# Designing a Two-Helix Minibinder Against a DUF1330 Domain Protein

A glutamate stands out at this site: it carries a negative charge on a strand whose other site residues are leucine and valine. It belongs to the target, a DUF1330 domain-containing protein from Pseudomonadota. The binder is a 68-residue minibinder with two helices joined by a loop. Every structure and every outcome here is computed from predicted complexes, and nothing has been measured.

Target sequence: MVSAARIDAVPVCCIFDKGATSVNGPEVLVVVEVLEVRDQAAFDAYRAEARQQSSARGGMTLARESATFEGDAFGDLMVQRWPSEAIFRSWQESDEYRPLLERRRKAADLRLAVLPLS

Starting binder sequence: GEEEEEELSEEEARELRRQKREFRELRRQVIRAARRYGGRDPRLGAILILIIKFLERQIRKIEAALRQ

The predicted pose of the binder on its target:
Amino acid sequence: MVSAARIDAVPVCCIFDKGATSVNGPEVLVVVEVLEVRDQAAFDAYRAEARQQSSARGGMTLARESATFEGDAFGDLMVQRWPSEAIFRSWQESDEYRPLLERRRKAADLRLAVLPLS
Amino acid sequence: GEEEEEELSEEEARELRRQKREFRELRRQVIRAARRYGGRDPRLGAILILIIKFLERQIRKIEAALRQ
């Protein structure tokens, strides 16, 4: 019988282990603002795959808000919590993420901020 | 007697309380970020305030649902 509780193994490359001291920095919020979407279907596919990769590395999507703030138009807003800035940057620079980054750049413009919580 | 039109199941109430705890914790974190960074980047500050307001709405919806 296939174990229903079998955890998808976090793809552990040695980068996480090699940055152990840097991964002890404070938790961070990553705030993402979607500025423009040129290809909605491609962007939706990007976001689904990016969520899977980020979850595997400890990123946690905490809020999504499709906001039309009166006076200013804000696109989708997303807040993630990550165990550290180093873990987030390791993902952003990873070979796993690189093809997704290229697809994101074609599909949309984003702005993001990394905010230490301590 | 008293008539009650709708009641939450125990499972639904537990899930709502869990969601409320998560939203309260995130709201605290976002408020702290807004205080720390919002003055230096006004657009980021506005975004964080929008997120705070969204979380407050979700908490209020959960609290109202739990009262029924």

The glutamate is the target's Glu33. Around it lie nonpolar strand residues such as Leu62, Val79 and Leu115, the aromatic Phe69 and Phe74, further acids at Glu65 and Asp72, and the basic Arg111. The starting binder has no dependable modelled placement on this surface. Each round below changes two binder residues in the best design so far.

## Round 1: Leu8 to Pro and Asp41 to Gly

Both substitutions fall in loops of the binder. Leu8 to Pro swaps a flexible nonpolar side chain for a rigid one, and Asp41 to Gly removes a negative charge. The variant is predicted to engage the target about as strongly as the starting design does, which therefore stays the best design so far. Neither residue has a reliably placed contact before or after, so the contacts do not explain the result.

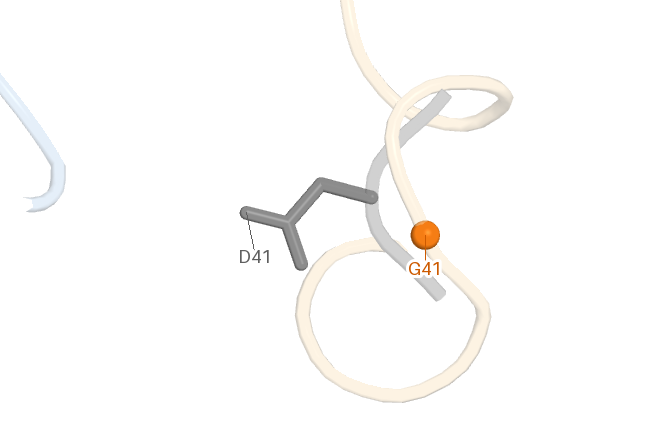
Asp41 to Gly, with the old side chain in gray, the new residue in orange and no target residue close enough to draw; the old binder is laid onto the new pose. Only one of the repeated predictions is pictured each time, with dashes for its possible hydrogen bonds; a bond that most other predictions lack is treated as absent in the text.

## Round 2: Asp41 to Ala and Ile47 to Val

Asp41 now becomes alanine, again losing its charge, while Ile47 on helix 2 becomes the slightly smaller valine. For this variant, we'd expect binding to be about on par with that of the best design so far, which is kept. Valine is nonpolar like isoleucine, so this is a mild change in character. With no trustworthy placement for either version, the model cannot say what either residue does at the interface.

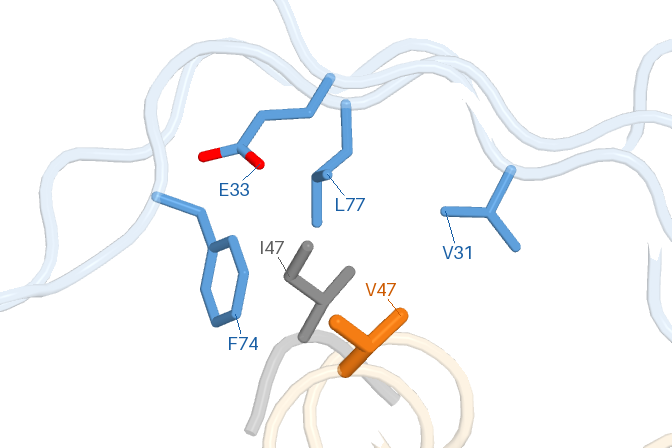
Ile47 to Val, shown with the target's Val31, Glu33, Phe74 and Leu77.

## Round 3: Arg43 to Val and Ile51 to Leu

Both positions are on helix 2. Arg43 to Val replaces a long, positively charged side chain with a short nonpolar one; Ile51 to Leu only reshapes a nonpolar side chain. Probably, the pair leaves the binder binding the target less tightly, and the starting design is retained. The lost positive charge may matter on a surface with several acids, but no dependable contact confirms this, and the two substitutions are not separated.

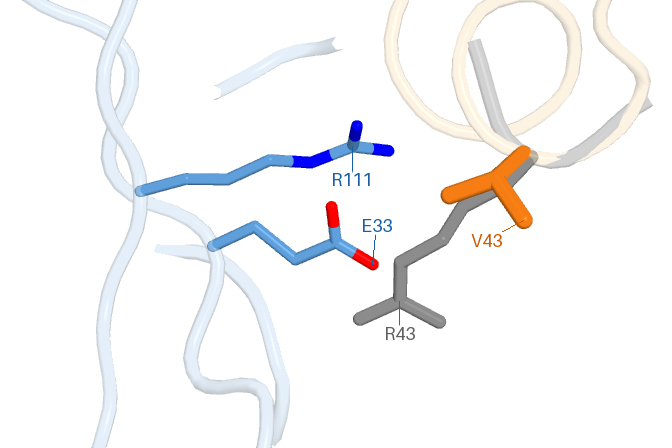
Arg43 to Val near the target's Glu33 and Arg111, with the old binder laid onto the new pose.

## Round 4: Leu26 to Tyr and Ile51 to Leu

Ile51 to Leu returns, this time with Leu26 to Tyr on helix 1, which adds an aromatic ring and a polar hydroxyl. The predicted affinity class is essentially unaltered, and the starting design remains the reference. Ile51 to Leu can thus be tolerated in this pairing, which makes Arg43 to Val the likelier culprit in Round 3, though it does not prove it. Neither side chain has a reliable modelled contact.

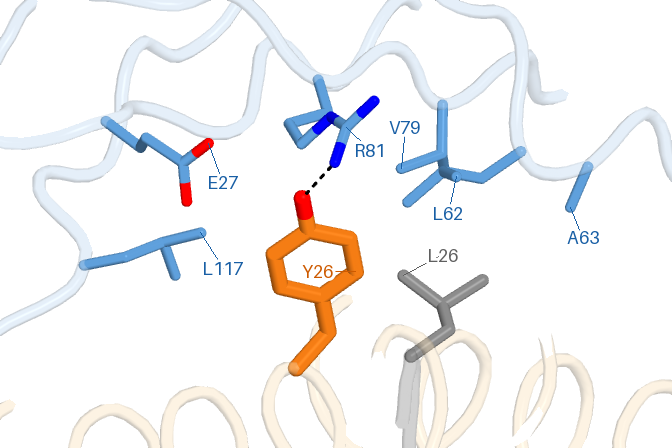
Leu26 to Tyr, with the target's Leu62, Ala63, Val79 and Leu117 among the residues drawn.

## Round 5: Ile47 to Ala and Ile51 to Arg

Two isoleucines on helix 2 change: Ile47 shrinks to alanine, and Ile51 becomes a charged arginine. The variant is predicted to engage the target less strongly than the best design so far, so it is set aside. Both substitutions give up nonpolar bulk, which may suit a largely nonpolar surface poorly. That is only an inference, because the model places neither version dependably.

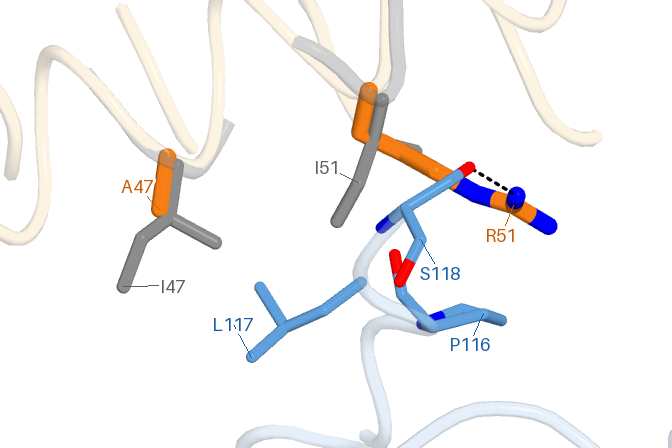
Ile47 to Ala and Ile51 to Arg, with the target's Pro116, Leu117 and Ser118; the old binder is laid onto the new pose.

## Round 6: Phe23 to Tyr and Leu50 to Trp

Phe23 on helix 1 gains a hydroxyl as tyrosine, and Leu50 on helix 2 becomes the much larger, aromatic tryptophan. For this variant, we'd expect binding to be stronger than that of the starting design, and it becomes the best design so far. Trp50 now sits against the target's Ala67, Phe69 and Leu77, while Tyr23 makes no lasting contact with the target. A broad aromatic side chain plausibly covers this nonpolar patch well, though the round does not isolate either substitution.

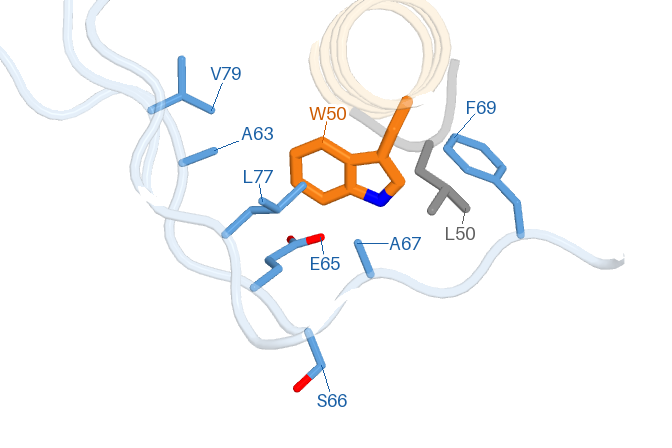
Leu50 to Trp, with the target's Glu65, Ala67, Phe69 and Leu77 among the residues drawn.

## Round 7: Ala33 to Asn and Ile51 to Tyr

Ala33 on helix 1 gains a polar amide, and Ile51 on helix 2 gains an aromatic ring with a hydroxyl. Probably, these substitutions leave the binder binding the target far more tightly, and both are carried forward. Ala33 had no steady contact; Asn33 lies against the target's Leu115, and its side chain hydrogen-bonds to the backbone of Pro116. Ile51 touched only Val79, whereas Tyr51 also covers Leu62 and Ala63. Elsewhere, the binder's Leu44, Ala46 and Ile47 gain contacts with Ala113, Phe69 and Glu33, while Leu26 and Phe54 both leave Leu62. Added reach at both positions may help, but their shares are unknown.

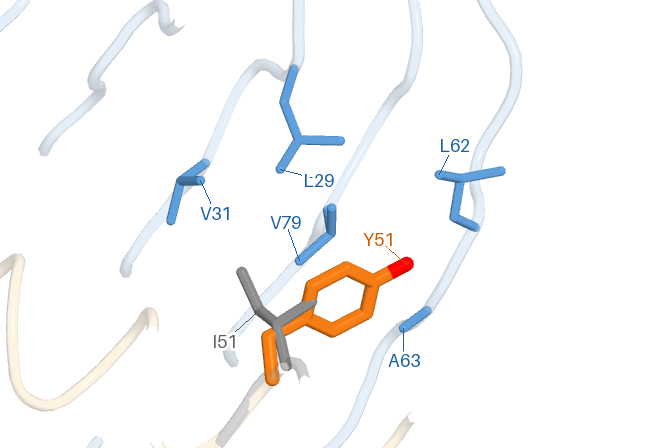
Ile51 to Tyr, with the target's Leu29, Val31, Leu62, Ala63 and Val79.

## Round 8: Leu26 to Val and Asn33 to Glu

Both substitutions are on helix 1: Leu26 is trimmed to valine, and the neutral Asn33 becomes a negatively charged glutamate. The predicted affinity class is severely compromised, and the Round 7 design is kept. In that design, Leu26 rests on the target's Leu117, and Asn33 contacts Leu115 and the backbone of Pro116. The variant has no dependable placement for either residue. A charge where a neutral amide had served may be one cause and the smaller side chain at 26 another.

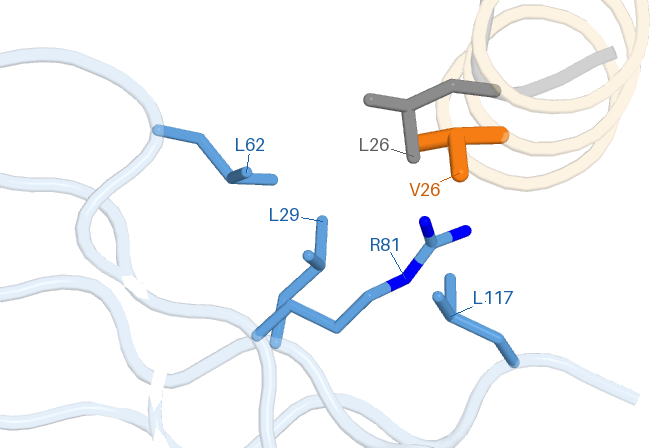
Leu26 to Val, with the target's Leu29, Leu62, Arg81 and Leu117.

## Round 9: Val30 to Tyr and Arg43 to Val

Val30 on helix 1 becomes a larger aromatic residue, and Arg43 on helix 2 again becomes valine. The variant is predicted to engage the target far less strongly than the best design so far, which stands. Val30 had only a light contact with the target's Leu29. Arg43 did more: it formed a salt bridge with the target's Glu33 and lay against Phe74, despite the like charge of Arg111 nearby. Valine cannot replace that salt bridge, a likely part of the loss, but Tyr30 may contribute too, and the variant's placement is unreliable.

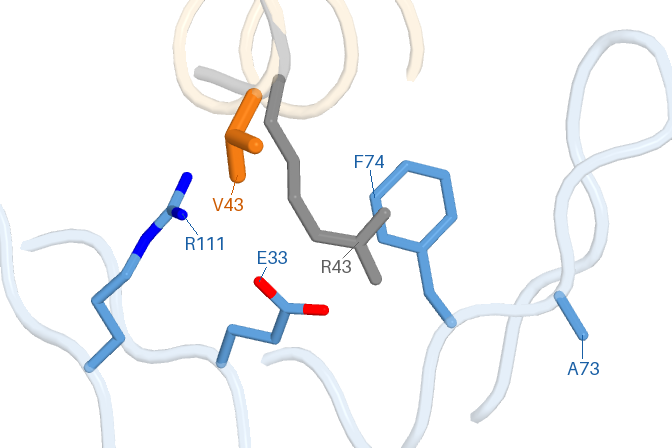
Arg43 to Val, with the target's Glu33, Ala73, Phe74 and Arg111; the variant is laid onto the earlier design's pose.

## Round 10: Ala46 to Lys and Tyr51 to Phe

Both substitutions are on helix 2. Ala46 gains a long, positively charged side chain, and Tyr51 loses its hydroxyl while keeping its ring. For this variant, we'd expect binding to be stronger than that of the Round 7 design, and it becomes the best design so far. Ala46 had rested on the target's Phe69; Lys46 instead forms a salt bridge with Asp72. Phe51 keeps its contacts with Leu62, Ala63 and Val79 and adds Leu29. The binder's Arg43 also gains a hydrogen bond to the backbone of Ala73. Opposite charges at 46 and a fully nonpolar ring at 51 both seem to suit their surroundings, but the gain cannot be divided between them.

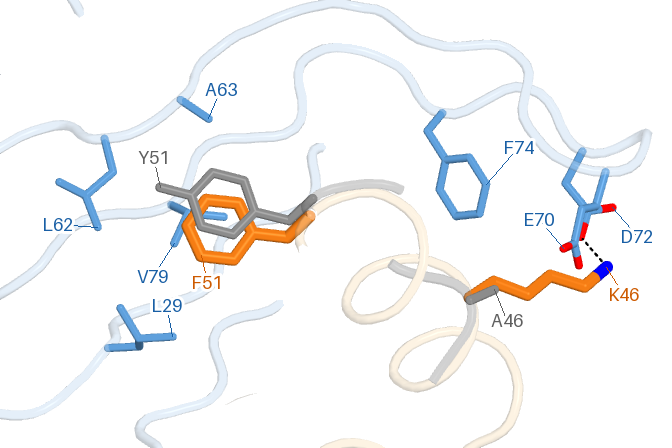
Ala46 to Lys and Tyr51 to Phe, with the target's Leu29, Leu62, Asp72 and Val79 among the residues drawn.

## Round 11: Tyr37 to Arg and Trp50 to Arg

Two aromatic residues, Tyr37 on helix 1 and Trp50 on helix 2, become arginines. Probably, this leaves the binder binding the target far less tightly, and the Round 10 design is kept. Tyr37 had touched the target's Cys14 and Leu115; Arg37 keeps only Leu115. Trp50 had covered Glu65, Phe69 and Leu77 and hydrogen-bonded to Glu65; Arg50 keeps Leu77 and bonds to the backbone of Gly75. The binder also shifts, losing the Lys46 salt bridge and Arg43's contacts with Ala73 and Phe74. Charged side chains probably replace the aromatic contacts poorly.

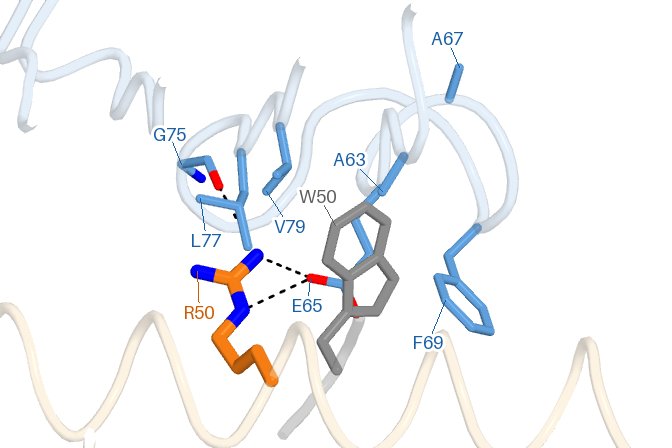
Trp50 to Arg, with the target's Glu65, Phe69, Gly75 and Leu77 among the residues drawn.

## Round 12: Lys46 to Ala and Trp50 to Phe

On helix 2, Lys46 loses its charge and length, and Trp50 becomes a smaller aromatic residue. The predicted affinity class is severely compromised, so the substitutions are not adopted. Ala46 only grazes the target's Phe74, and the salt bridge with Asp72 is gone. Phe50 still covers Glu65, Phe69 and Leu77 but lacks the hydrogen bond to Glu65. The pose shifts, and the binder's Ile49 and Lys53 leave Phe69. The lost polar and charged contacts may explain the drop, without showing which substitution matters more.

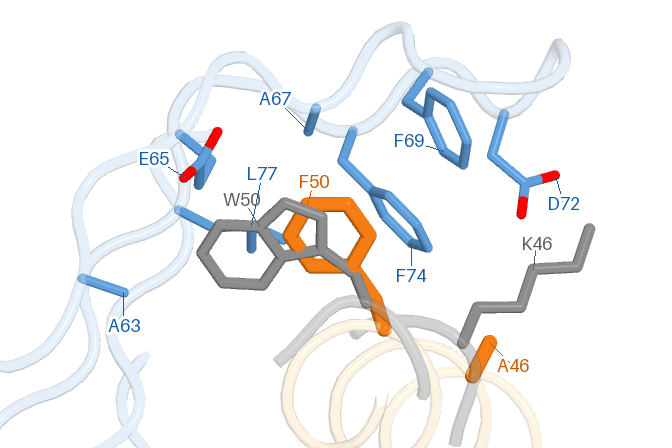
Lys46 to Ala and Trp50 to Phe, with the target's Glu65, Phe69, Asp72 and Leu77 among the residues drawn.

## Round 13: Lys46 to Arg and Trp50 to Arg

Lys46 keeps its positive charge as arginine, while Trp50 exchanges its aromatic rings for a charge. The variant is predicted to engage the target far less strongly than the best design so far, which is unchanged. Arg46 has no steady contact, and Arg50 moves onto the target's Asp72 and Phe74, away from Glu65, Phe69 and Leu77. With the shifted pose, Arg43 loses Phe74 and the backbone of Ala73, and Ile49 loses Phe69; Gln29 gains Ser118. Positive charge alone evidently does not preserve the modelled arrangement.

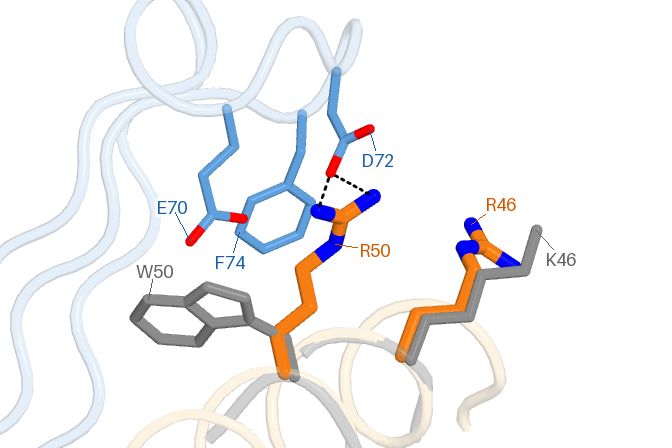
Lys46 to Arg and Trp50 to Arg, with the target's Glu70, Asp72 and Phe74; the old binder is laid onto the new pose.

## Round 14: Gln29 to Glu and Arg57 to Ala

Gln29 on helix 1 becomes negatively charged, and Arg57 on helix 2 loses its charged side chain. For this variant, we'd expect binding to be about on par with that of the Round 10 design, which is retained. Glu29 still rests on the target's Leu117, as Gln29 did. Ala57 gives up a salt bridge with Glu65, yet the prediction hardly moves. That bridge may add little, although a small effect from Glu29 could mask its loss.

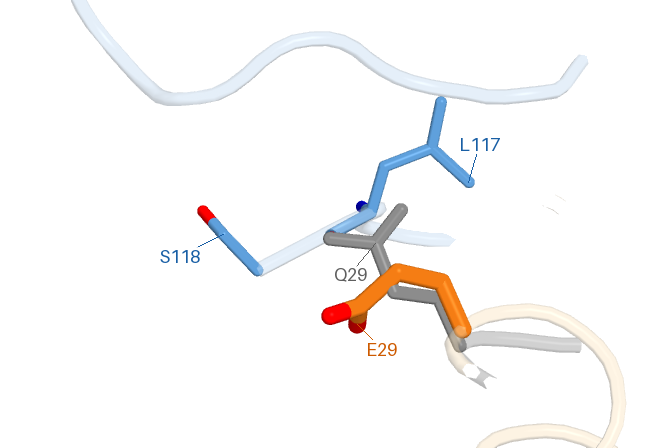
Gln29 to Glu, with the target's Leu117 and Ser118.

## Round 15: Arg32 to Ala and Phe54 to Trp

Arg32 on helix 1 is cut back to alanine, and Phe54 on helix 2 becomes a larger aromatic residue. Probably, the pair leaves the binder binding the target about as tightly, so nothing is carried forward. Arg32's side chain had hydrogen-bonded to the backbone of the target's Ser118, and Ala32 has no steady contact. Trp54 covers Leu62 and Ala63, just as Phe54 did. The edge contact at 32 looks dispensable here, and extra aromatic size at 54 brings no clear gain.

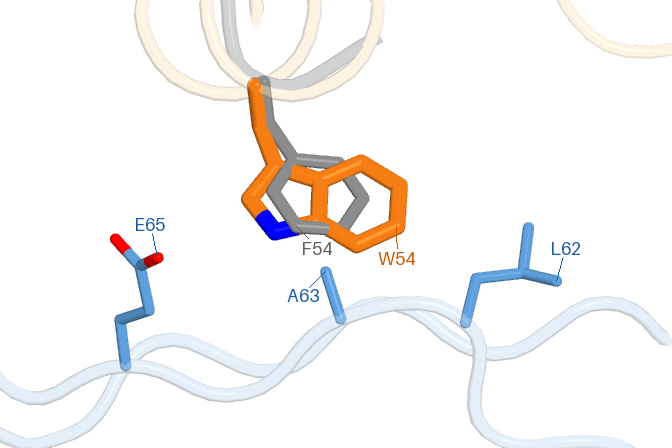
Phe54 to Trp, with the target's Leu62, Ala63 and Glu65.

## Round 16: Val30 to Met and Arg43 to Tyr

Val30 becomes a longer nonpolar residue, and Arg43 exchanges its positive charge for an aromatic ring and hydroxyl. The predicted affinity class is severely compromised, and the Round 10 design is kept. Met30 makes a fuller contact with the target's Leu29. Tyr43 hydrogen-bonds to Glu33 and touches Phe74 and Arg111, but it cannot form Arg43's salt bridge, a plausible reason for the loss. The pose shifts: Phe54 gains Glu65, while Leu26, Tyr37 and Leu44 lose Leu117, Leu115 and Ala113.

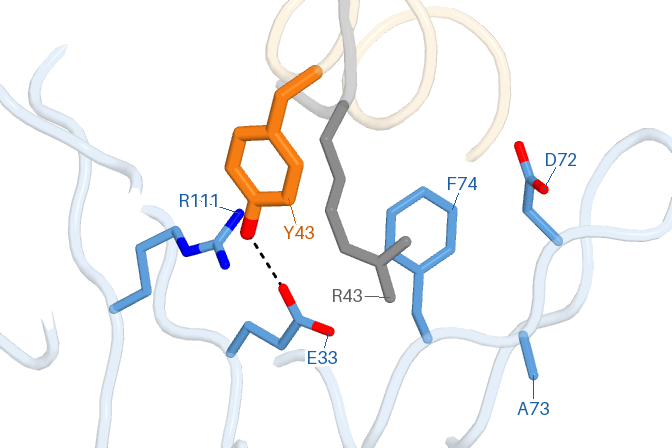
Arg43 to Tyr, with the target's Glu33, Ala73, Phe74 and Arg111 among the residues drawn.

## Round 17: Gln29 to Ile and Arg32 to Ser

Both substitutions are on helix 1. Gln29 becomes nonpolar, and Arg32 becomes a small, neutral serine. The variant is predicted to engage the target about as strongly as the best design so far, which stays as it is. Ile29 keeps the contact with the target's Leu117, while Ser32 loses the hydrogen bond to the backbone of Ser118. The binder's Phe51 also leaves Leu29. These changes appear to cost little in the model.

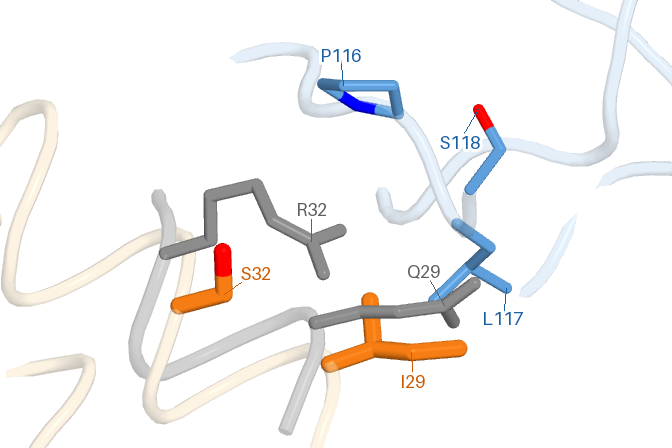
Gln29 to Ile and Arg32 to Ser, with the target's Pro116, Leu117 and Ser118.

## Round 18: Leu26 to Phe and Ile47 to Phe

Two nonpolar residues, Leu26 on helix 1 and Ile47 on helix 2, each become the bulkier, aromatic phenylalanine. For this variant, we'd expect binding to be far weaker than that of the Round 10 design, which is kept. Leu26 had rested on the target's Leu117, and Ile47 on Glu33, Phe74 and Leu77. Neither new ring has a dependable placement. The added size may be hard to accommodate, but the round cannot say at which position.

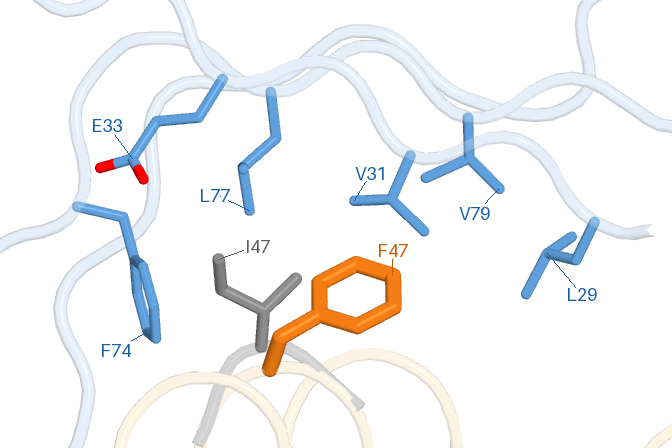
Ile47 to Phe, with the target's Glu33, Phe74, Leu77 and Val79 among the residues drawn.

## The Final Design

The best design overall is the one from Round 10. It carries Tyr23, Asn33, Lys46, Trp50 and Phe51, and it is predicted to bind far more strongly than the starting design, with a confidently modelled interface.

Final binder sequence: GEEEEEELSEEEARELRRQKREYRELRRQVIRNARRYGGRDPRLGKILIWFIKFLERQIRKIEAALRQ

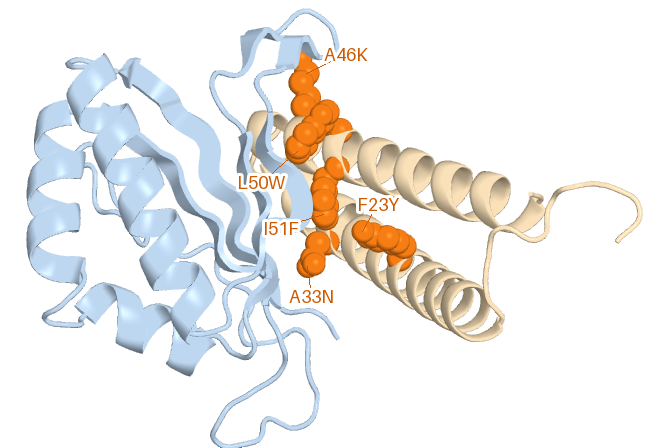
The whole final complex, with the target in pale blue, the binder in pale orange and the side chains that differ from the start as orange spheres.

## What This Target Wants from a Binder

The predictions favor a helix 2 that combines nonpolar surface with well-placed positive charge. At 50, they favor tryptophan, which covers the target's Phe69 and Leu77 and hydrogen-bonds to Glu65. Phenylalanine and arginine there both accompany large predicted losses, though always alongside a change at 37 or 46. At 51, an aromatic side chain suits the nonpolar patch of Leu62, Ala63 and Val79; both aromatic versions arrive in improved designs, each with a partner.

Positive charge appears useful opposite the acids. Arg43 pairs with the target's Glu33, and all three rounds that replace it are predicted to weaken binding. Lys46 pairs with Asp72, but its replacements always coincide with changes at Trp50, so its own share is uncertain.

On helix 1, Asn33 suits the edge formed by Leu115 and Pro116, and a negative charge there is best avoided, with the caution that Leu26 changed in the same round. Leu26 and Ile47 seem best left as medium-sized nonpolar residues: phenylalanine at both comes with a large predicted loss. Tyr37 is worth keeping, although its only test also removed Trp50.

Positions 29, 32, 54 and 57 look more forgiving, since the paired changes there leave predicted binding about the same. Asp41 pairs with the target's Arg111 in the final model, but it was changed only before a dependable pose existed, so its value remains open.